# Designing a nanobody against the flagellar protein FliT

A tryptophan sits in a loop of FliT from Pseudomonas sp. PICF141, flanked by acidic residues and close to helices with small hydrophobic patches. This is the site for our 123-residue nanobody. All structures and shifts in binding described here come from computation, and none has been checked by measurement.

Target sequence: MSKLSALIAEARTGLSIQESISETSWEAIATRCRDEEIADIRERIEALKLELASVEEWDGDAQDEINVAISKFSYLLKLASANA

Starting nanobody: QVQLVETGGGLVQAGGSLRLSCAASGSTSDIRTMGWFRQAPGKEREFVATIRRIGGSTYYADSVKGRFTISRDNGKNMVYLQMHSLKPEDTAIYYCAAFGRIDVLTLSRPTYWGQGTQVTVSS

In silico complex, binder last:
Amino acid sequence: MSKLSALIAEARTGLSIQESISETSWEAIATRCRDEEIADIRERIEALKLELASVEEWDGDAQDEINVAISKFSYLLKLASANA
Amino acid sequence: QVQLVETGGGLVQAGGSLRLSCAASGSTSDIRTMGWFRQAPGKEREFVATIRRIGGSTYYADSVKGRFTISRDNGKNMVYLQMHSLKPEDTAIYYCAAFGRIDVLTLSRPTYWGQGTQVTVSS
Repeated sequence: MSKLSALIAEARTGLSIQESISETSWEAIATRCRDEEIADIRERIEALKLELASVEEWDGDAQDEINVAISKFSYLLKLASANA
Repeated sequence: QVQLVETGGGLVQAGGSLRLSCAASGSTSDIRTMGWFRQAPGKEREFVATIRRIGGSTYYADSVKGRFTISRDNGKNMVYLQMHSLKPEDTAIYYCAAFGRIDVLTLSRPTYWGQGTQVTVSS
């Protein structure tokens, strides 16, 4: 398990599957990201973009969920990069 | 986990109508998109219709547009396929499908299928 995955899992402690990580929790994760985690975030964003391109046109829920995830990881990347 | 059970299949003459029902049970709060797919003998399973959880937007295969209507009752965890103007080419096993939320860490998506219900359209 990567450090980034561990940080995200820790931030999800006590959250239901429907609940999202708060903006404050994303900011806290960002302060603990270094070069390796920043590279990991970039890889995840690219993987999400590839997944979005493969989603069937009939599947609007998946499209929306992937776009939200891209936005959240892009925000994390911005914060983590500013701390470096 | 989610269990899906289809009902309403049968034999009908060309030009006729059928209504398929799909009941979802189990961890249904995790379900997002639901839909219908079909598989005719010797062919791959193909998309028929889907309906989103939020907003209820629908999407149809070109071959069924104007003849089939998908609908959903989220309170009862039911999805329906109303079929009109049936053709012999609609003969297939019809499967209910349910799709969960994408896990953005693993990119996996829970996908559930029913056992299918036979629709046979005679000429």

Numbering runs sequentially along each chain, not by an antibody scheme. At the start, the nanobody's Phe37, Phe47, Thr50, Tyr59 and Phe99 surround that tryptophan, FliT's Trp58. Arg32, Arg52 and Arg109 pair with target acids, while the CDR3 loop lays hydrophobic side chains on the helices. Each trial alters the parent, meaning the best design so far, and every change is in the nanobody.

Trial 1. With isoleucine in place of Leu105 and proline in place of Arg109, the design is predicted to bind much more weakly. No reliable bound arrangement emerges. In the parent, Leu105 rests on FliT's Ile8 and Arg109 forms a salt bridge with its Asp59. Proline removes that charge and constrains CDR3, though either change could be responsible.

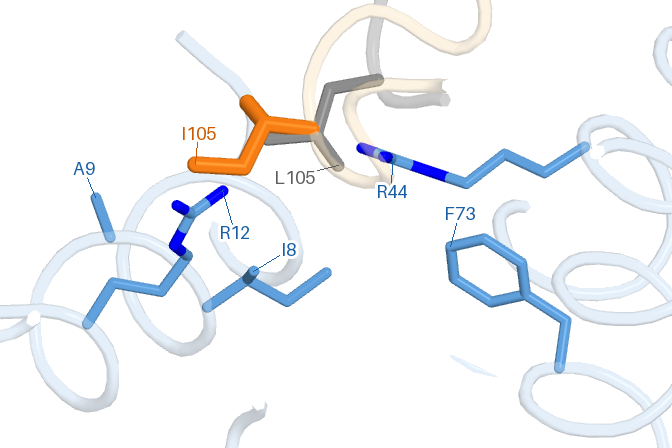
Isoleucine in place of Leu105 near FliT's Ile8, Arg44 and Phe73, with the old side chain gray, the new one orange and target residues blue. Dashes in these pictures mark polar contacts in a single prediction; the text follows the consensus of the predictions, so the two can differ.

Trial 2. Lysine in place of Tyr59 and asparagine in place of Arg101 make binding far less likely, by the model. Tyr59 lies against FliT's Glu57 and Trp58, and Arg101 reaches its Glu65 and Ile17 backbone. Losing both a ring and a long charged arm may explain why no convincing complex forms.

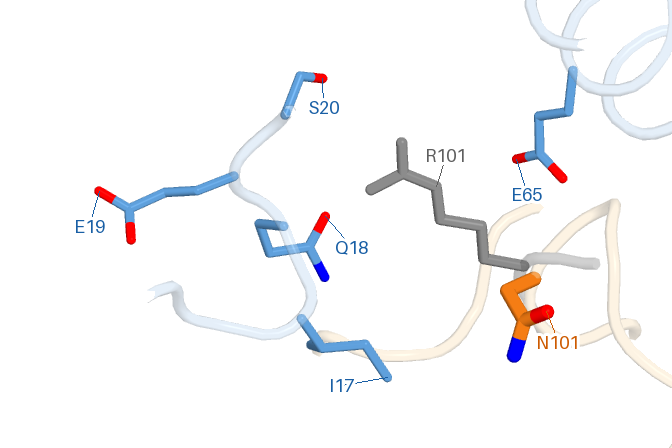
Asparagine in place of Arg101, laid onto the parent's pose near FliT's Ile17 and Glu65.

Trial 3. Alanine in place of Thr33, with tyrosine in place of Arg109, is predicted to impair binding severely. Thr33 hydrogen-bonds to FliT's Asp59 and Asp61, and Arg109 also holds that Asp59. Together the changes remove a hydroxyl and a positive charge from the acidic loop, and the docking becomes uncertain.

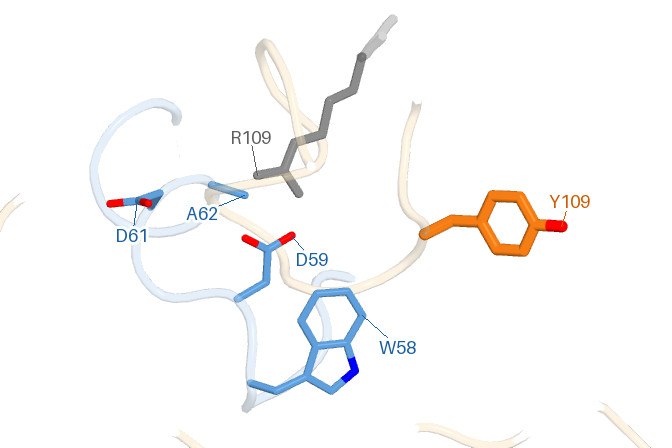
Tyrosine in place of Arg109, laid onto the parent's pose near FliT's Asp59 and Ala62.

Trial 4. Isoleucine in place of Phe99 and leucine in place of Ile102 give a design predicted to bind more tightly. The new side chains still meet FliT's Trp58 and Ile66, respectively. The target's Glu65 trades a salt bridge with Arg32 for one with Arg101, gains contact with Val104 and loses a hydrogen bond to the backbone at 102. Neither change can take sole credit, and both pass into the new parent.

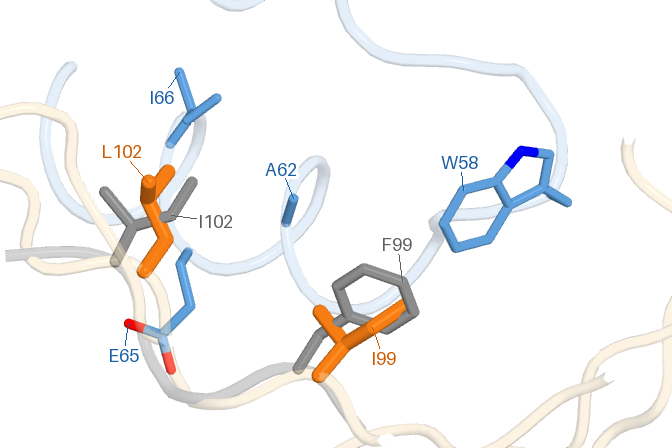
Isoleucine in place of Phe99 and leucine in place of Ile102, near FliT's Trp58 and Ile66.

Trial 5. Glycine in place of Leu107 sharply lowers the modelled chance of binding. Leu107 leans on FliT's helical Glu51. Glycine offers no side chain and may loosen CDR3, which could be why the nanobody finds no clear position.

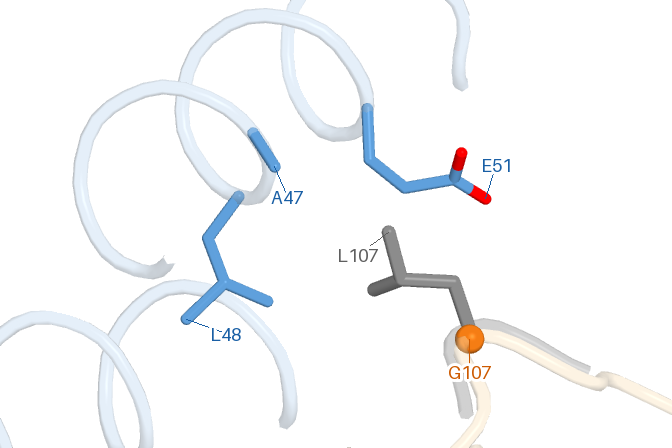
Glycine in place of Leu107, near FliT's Ala47, Leu48 and Glu51.

Trial 6. With arginine in place of Thr50, predicted binding is much weaker. Thr50, in CDR2, sits against FliT's Trp58. Arginine might seem suited to the nearby acids, but it is probably too bulky here, and no dependable complex results.

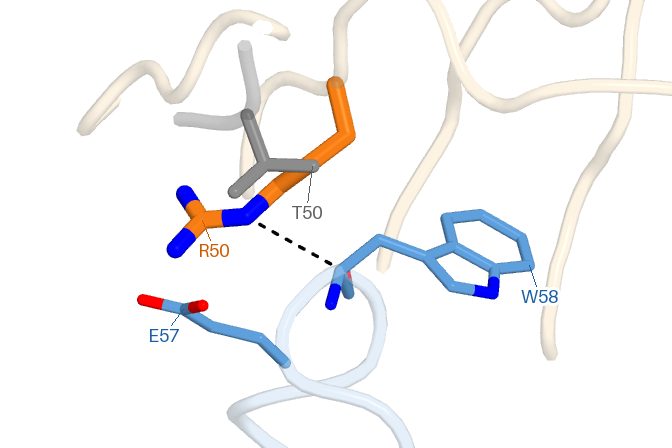
Arginine in place of Thr50, near FliT's Glu57 and Trp58.

Trial 7. Aspartate in place of Tyr59 is predicted to impair binding greatly. Tyrosine both hydrogen-bonds to FliT's Glu57 and covers its Trp58. Aspartate gives up the ring and brings negative charge to an acidic loop, plausibly why the docking is unresolved.

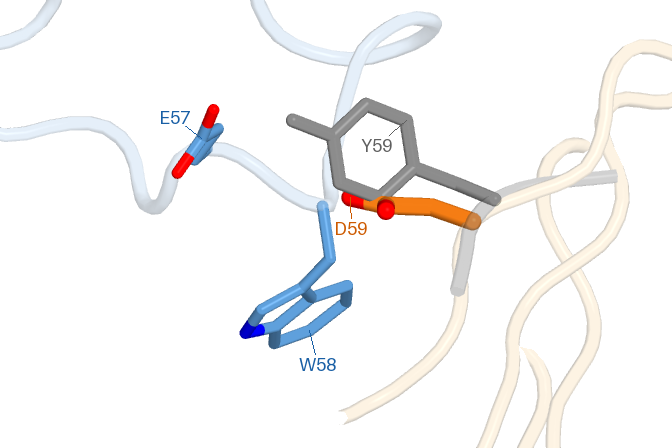
Aspartate in place of Tyr59, near FliT's Glu57 and Trp58.

Trial 8. Leucine in place of Arg52 and arginine in place of Tyr59 leave the design far less likely to bind, by the model. Leucine cannot make Arg52's salt bridges to FliT's Asp61 and Asp64, and position 59 again loses its ring. With no trustworthy structure, the two effects cannot be separated.

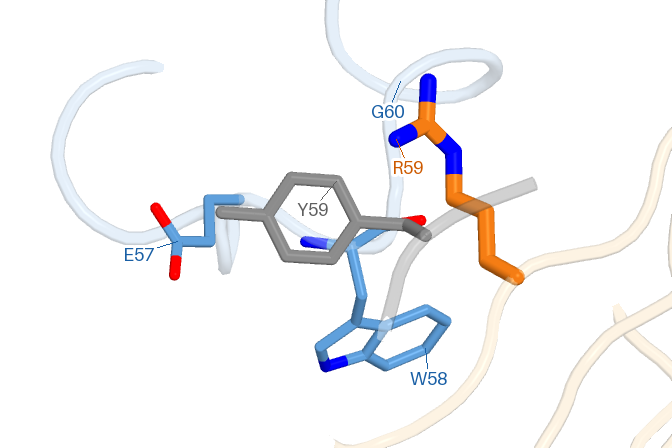
Arginine in place of Tyr59, near FliT's Glu57, Trp58 and Gly60.

Trial 9. Given leucine in place of Arg32 and tryptophan in place of Leu105, the nanobody is predicted to bind more weakly. Leu32 still touches FliT's Asp61 but loses the hydrogen bond to its Gln18. Trp105 spreads over the target's Leu4, Ser5, Ile8, Arg44 and Phe73, while Val104 leaves FliT's Glu65. The broader contact brings no net gain in this pairing.

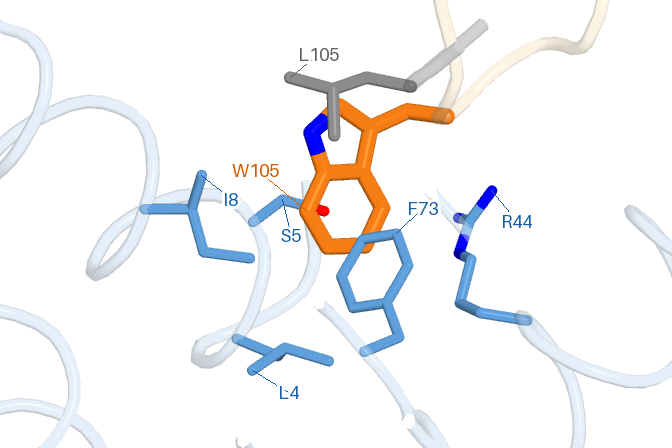
Tryptophan in place of Leu105, near FliT's Leu4, Ser5, Ile8, Arg44 and Phe73.

Trial 10. Valine in place of Asp30 and glycine in place of Arg101 are predicted to weaken binding greatly. Val30 exchanges a hydrogen bond to FliT's Gln18 for contact with its Ile17. Gly101 only grazes the target's Glu65, whose salt bridge passes to Arg32. Val104 and Leu107 also lose helix contacts, suggesting that CDR3 is less well seated.

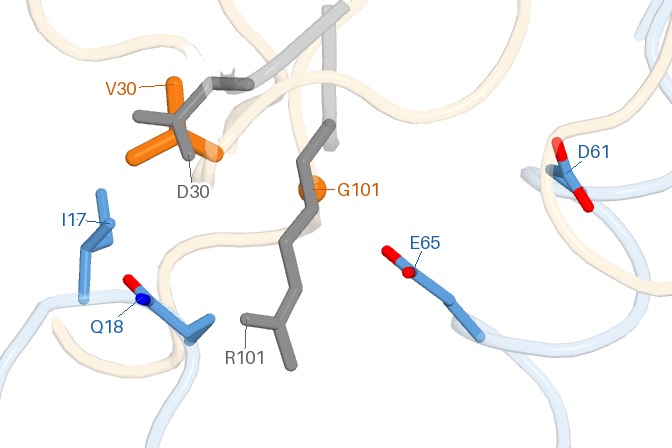
Valine in place of Asp30 and glycine in place of Arg101, near FliT's Ile17, Gln18 and Glu65.

Trial 11. Leucine in place of Arg52, this time alone, makes binding much less likely, by the model. The nanobody has no settled position on the target. Arginine lies along FliT's Gly60 and Asp61 and pairs with both its Asp61 and Asp64, so reach and positive charge probably both matter.

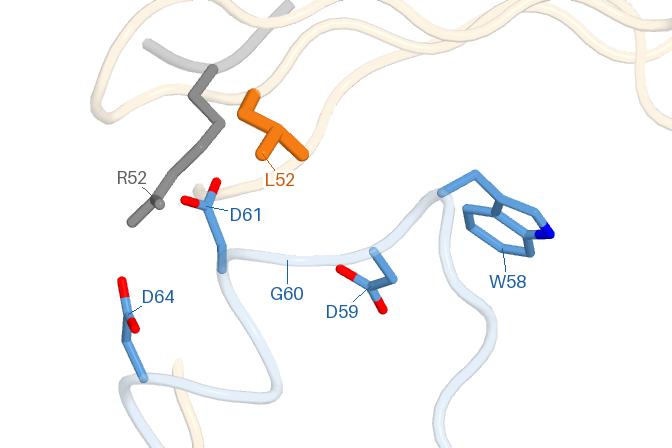
Leucine in place of Arg52, near FliT's Gly60, Asp61 and Asp64.

Trial 12. Phenylalanine in place of Tyr59, with lysine in place of Arg101, is predicted to impair binding. Phe59 stays against FliT's Glu57 and Trp58 but cannot hydrogen-bond to the glutamate. Lys101 bonds to the target's Ile17 backbone instead of pairing with its Glu65. The nanobody shifts, and Val104 loses helix contacts. Keeping ring and charge is apparently not enough.

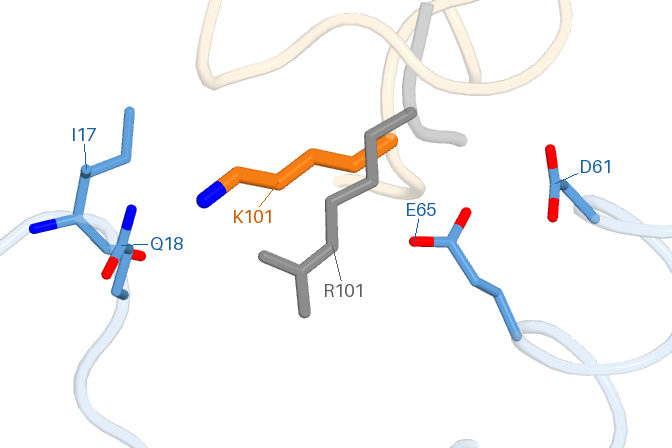
Lysine in place of Arg101, near FliT's Ile17 and Glu65.

Trial 13. With serine in place of Gly55, the design is predicted to bind more tightly. Neither residue makes lasting contact with FliT, although Arg32 regains its salt bridge to the target's Glu65. Serine may steady CDR2, but the contacts leave the cause open. Ser55 joins the parent.

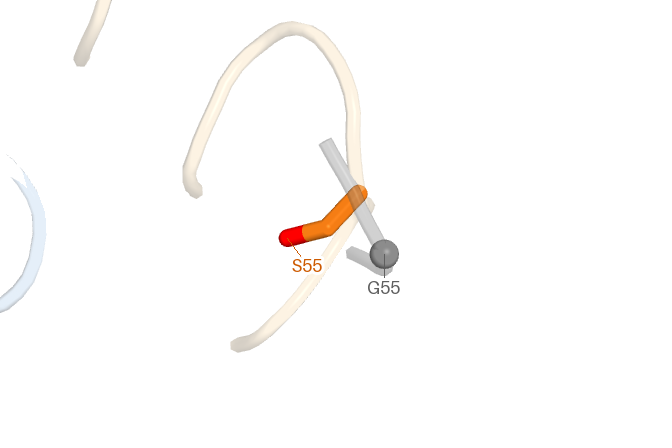
Serine in place of Gly55, with no target residue close enough to draw.

Trial 14. Phenylalanine in place of Pro110 yields far weaker predicted binding. Neither side chain steadily touches FliT, so the effect is probably indirect. Thr33 and Arg53 gain hydrogen bonds to the target's Asp61, but Arg101 loses its bonds to FliT's Ile17 and Glu65, and Val104 leaves that glutamate too.

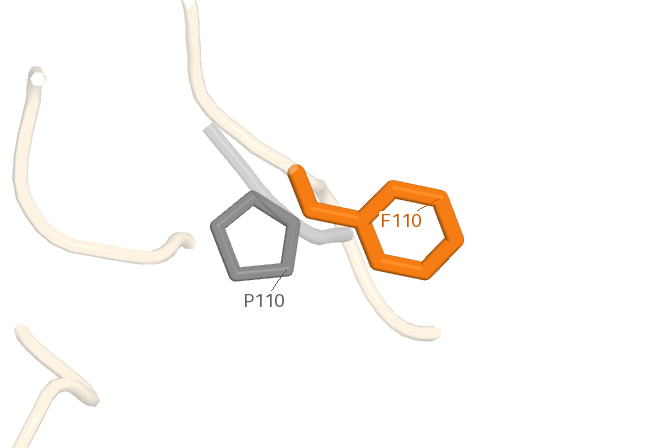
Phenylalanine in place of Pro110, with no target residue close enough to draw.

Trial 15. Serine in place of Thr50 is predicted to impair binding heavily. Only a methyl group is removed beside FliT's Trp58, yet no credible complex remains. Since arginine also fares badly, this spot seems to need a closely matched size.

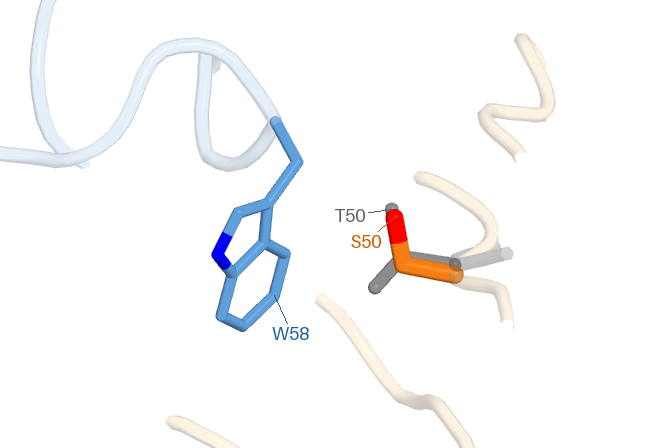
Serine in place of Thr50, beside FliT's Trp58.

Trial 16. Tyrosine in place of Arg32 and glutamine in place of Leu105 make binding far less likely, by the model. Tyrosine cannot keep the salt bridge to FliT's Glu65, and glutamine is a polar substitute for a leucine touching its Ile8 and Phe73. Either could account for the uncertain docking.

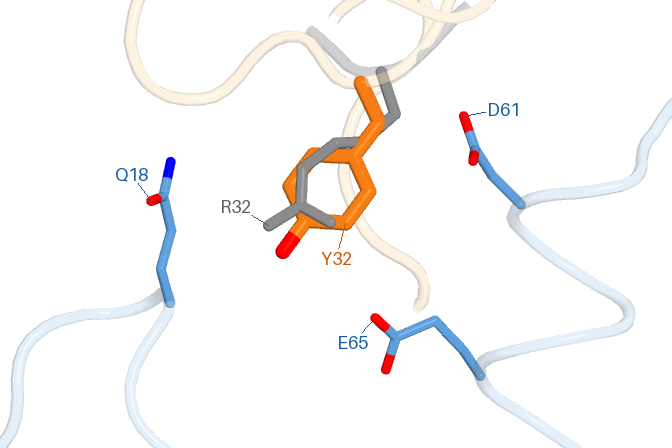
Tyrosine in place of Arg32, near FliT's Gln18, Asp61 and Glu65.

Trial 17. With valine in place of Leu102, the nanobody is predicted to bind more weakly. Leucine reaches FliT's Ile66, whereas valine meets its Ala62 and Glu65 instead. The shorter side chain seems to fall short of a useful hydrophobic partner.

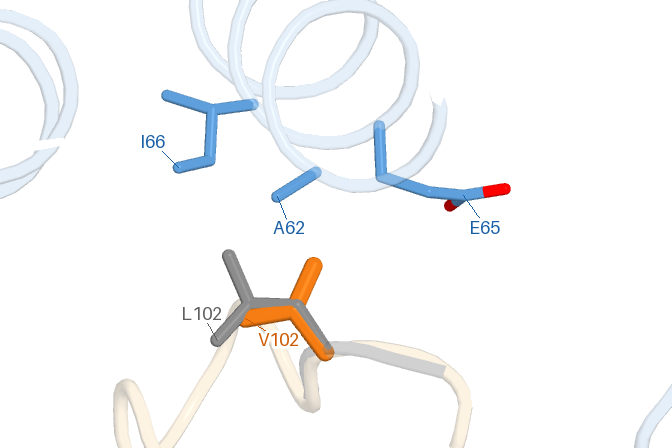
Valine in place of Leu102, near FliT's Ala62, Glu65 and Ile66.

Trial 18. Isoleucine in place of Val104 is predicted to weaken binding substantially. Valine nestles among FliT's Leu48, Glu65 and Ala69. Isoleucine contacts the target's Trp26 and Phe73 instead, and Leu105 loses touch with that Phe73. One extra carbon may be too much for the original niche.

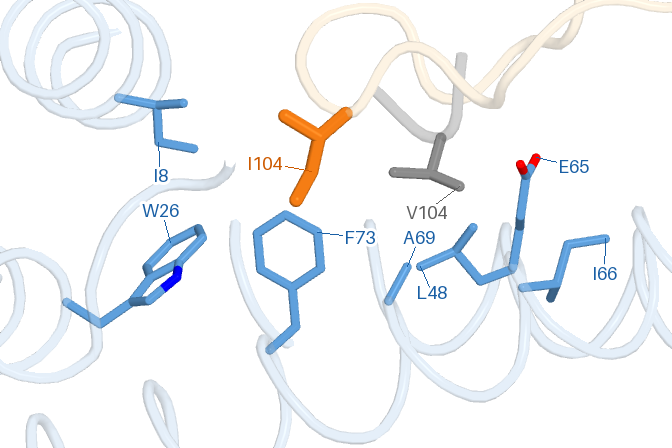
Isoleucine in place of Val104, near FliT's Trp26, Leu48, Ala69 and Phe73.

Trial 19. Phenylalanine in place of both Ile99 and Pro110 is predicted to improve binding, and both changes are kept. Phe99 returns an aromatic ring to FliT's Trp58, while Phe110 has no steady target contact. Because Phe110 fares badly alongside Ile99 in trial 14, its effect may depend on position 99, or the restored ring may outweigh its cost.

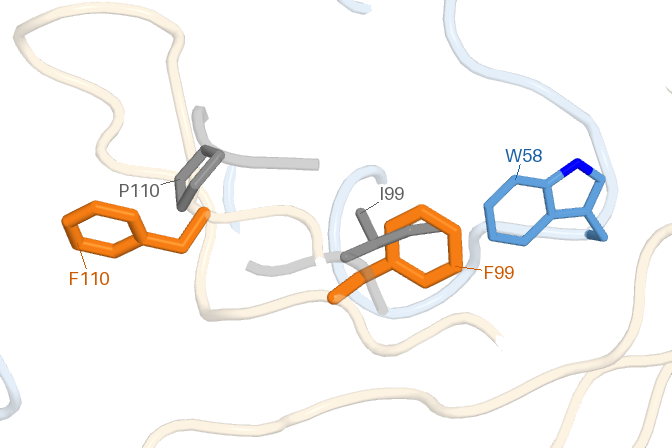
Phenylalanine in place of Ile99 and Pro110, with FliT's Trp58.

This last design is the best overall. It differs from the start by Ser55, Leu102 and Phe110, and is predicted to bind much more tightly, though its modelled interface carries only moderate confidence.

Final nanobody: QVQLVETGGGLVQAGGSLRLSCAASGSTSDIRTMGWFRQAPGKEREFVATIRRISGSTYYADSVKGRFTISRDNGKNMVYLQMHSLKPEDTAIYYCAAFGRLDVLTLSRFTYWGQGTQVTVSS

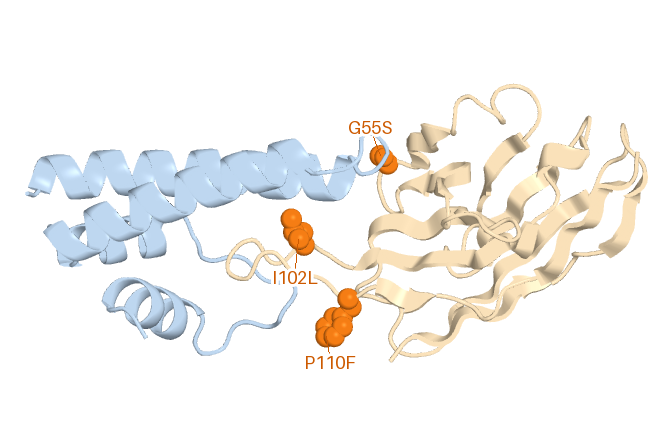
The final complex, with FliT pale blue, the nanobody pale orange and side chains that differ from the start as orange spheres.

So what does FliT want? Around its Trp58, the predictions favor a close-fitting cradle of Phe37, Phe47, Phe99, Thr50 and Tyr59, whose hydroxyl also serves the target's Glu57. For FliT's acids they favor arginines: Arg52 for Asp61 and Asp64, Arg32 and Arg101 for Glu65, and Arg109 for Asp59. The case is clearest for Arg52, as the others are only changed in pairs.

On the helices, the predictions favor hydrophobic side chains of the right size: Leu102 reaching FliT's Ile66, compact Val104 by its Leu48 and Ala69, Leu105 on its Ile8 and Phe73, and Leu107 against its Glu51. They argue against resizing Thr50, putting charge at 59, removing the arginines, enlarging Val104, or trimming Leu102 or Leu107. Positions 55 and 110 appear to act indirectly, so changes there are best judged in the context of the whole loop.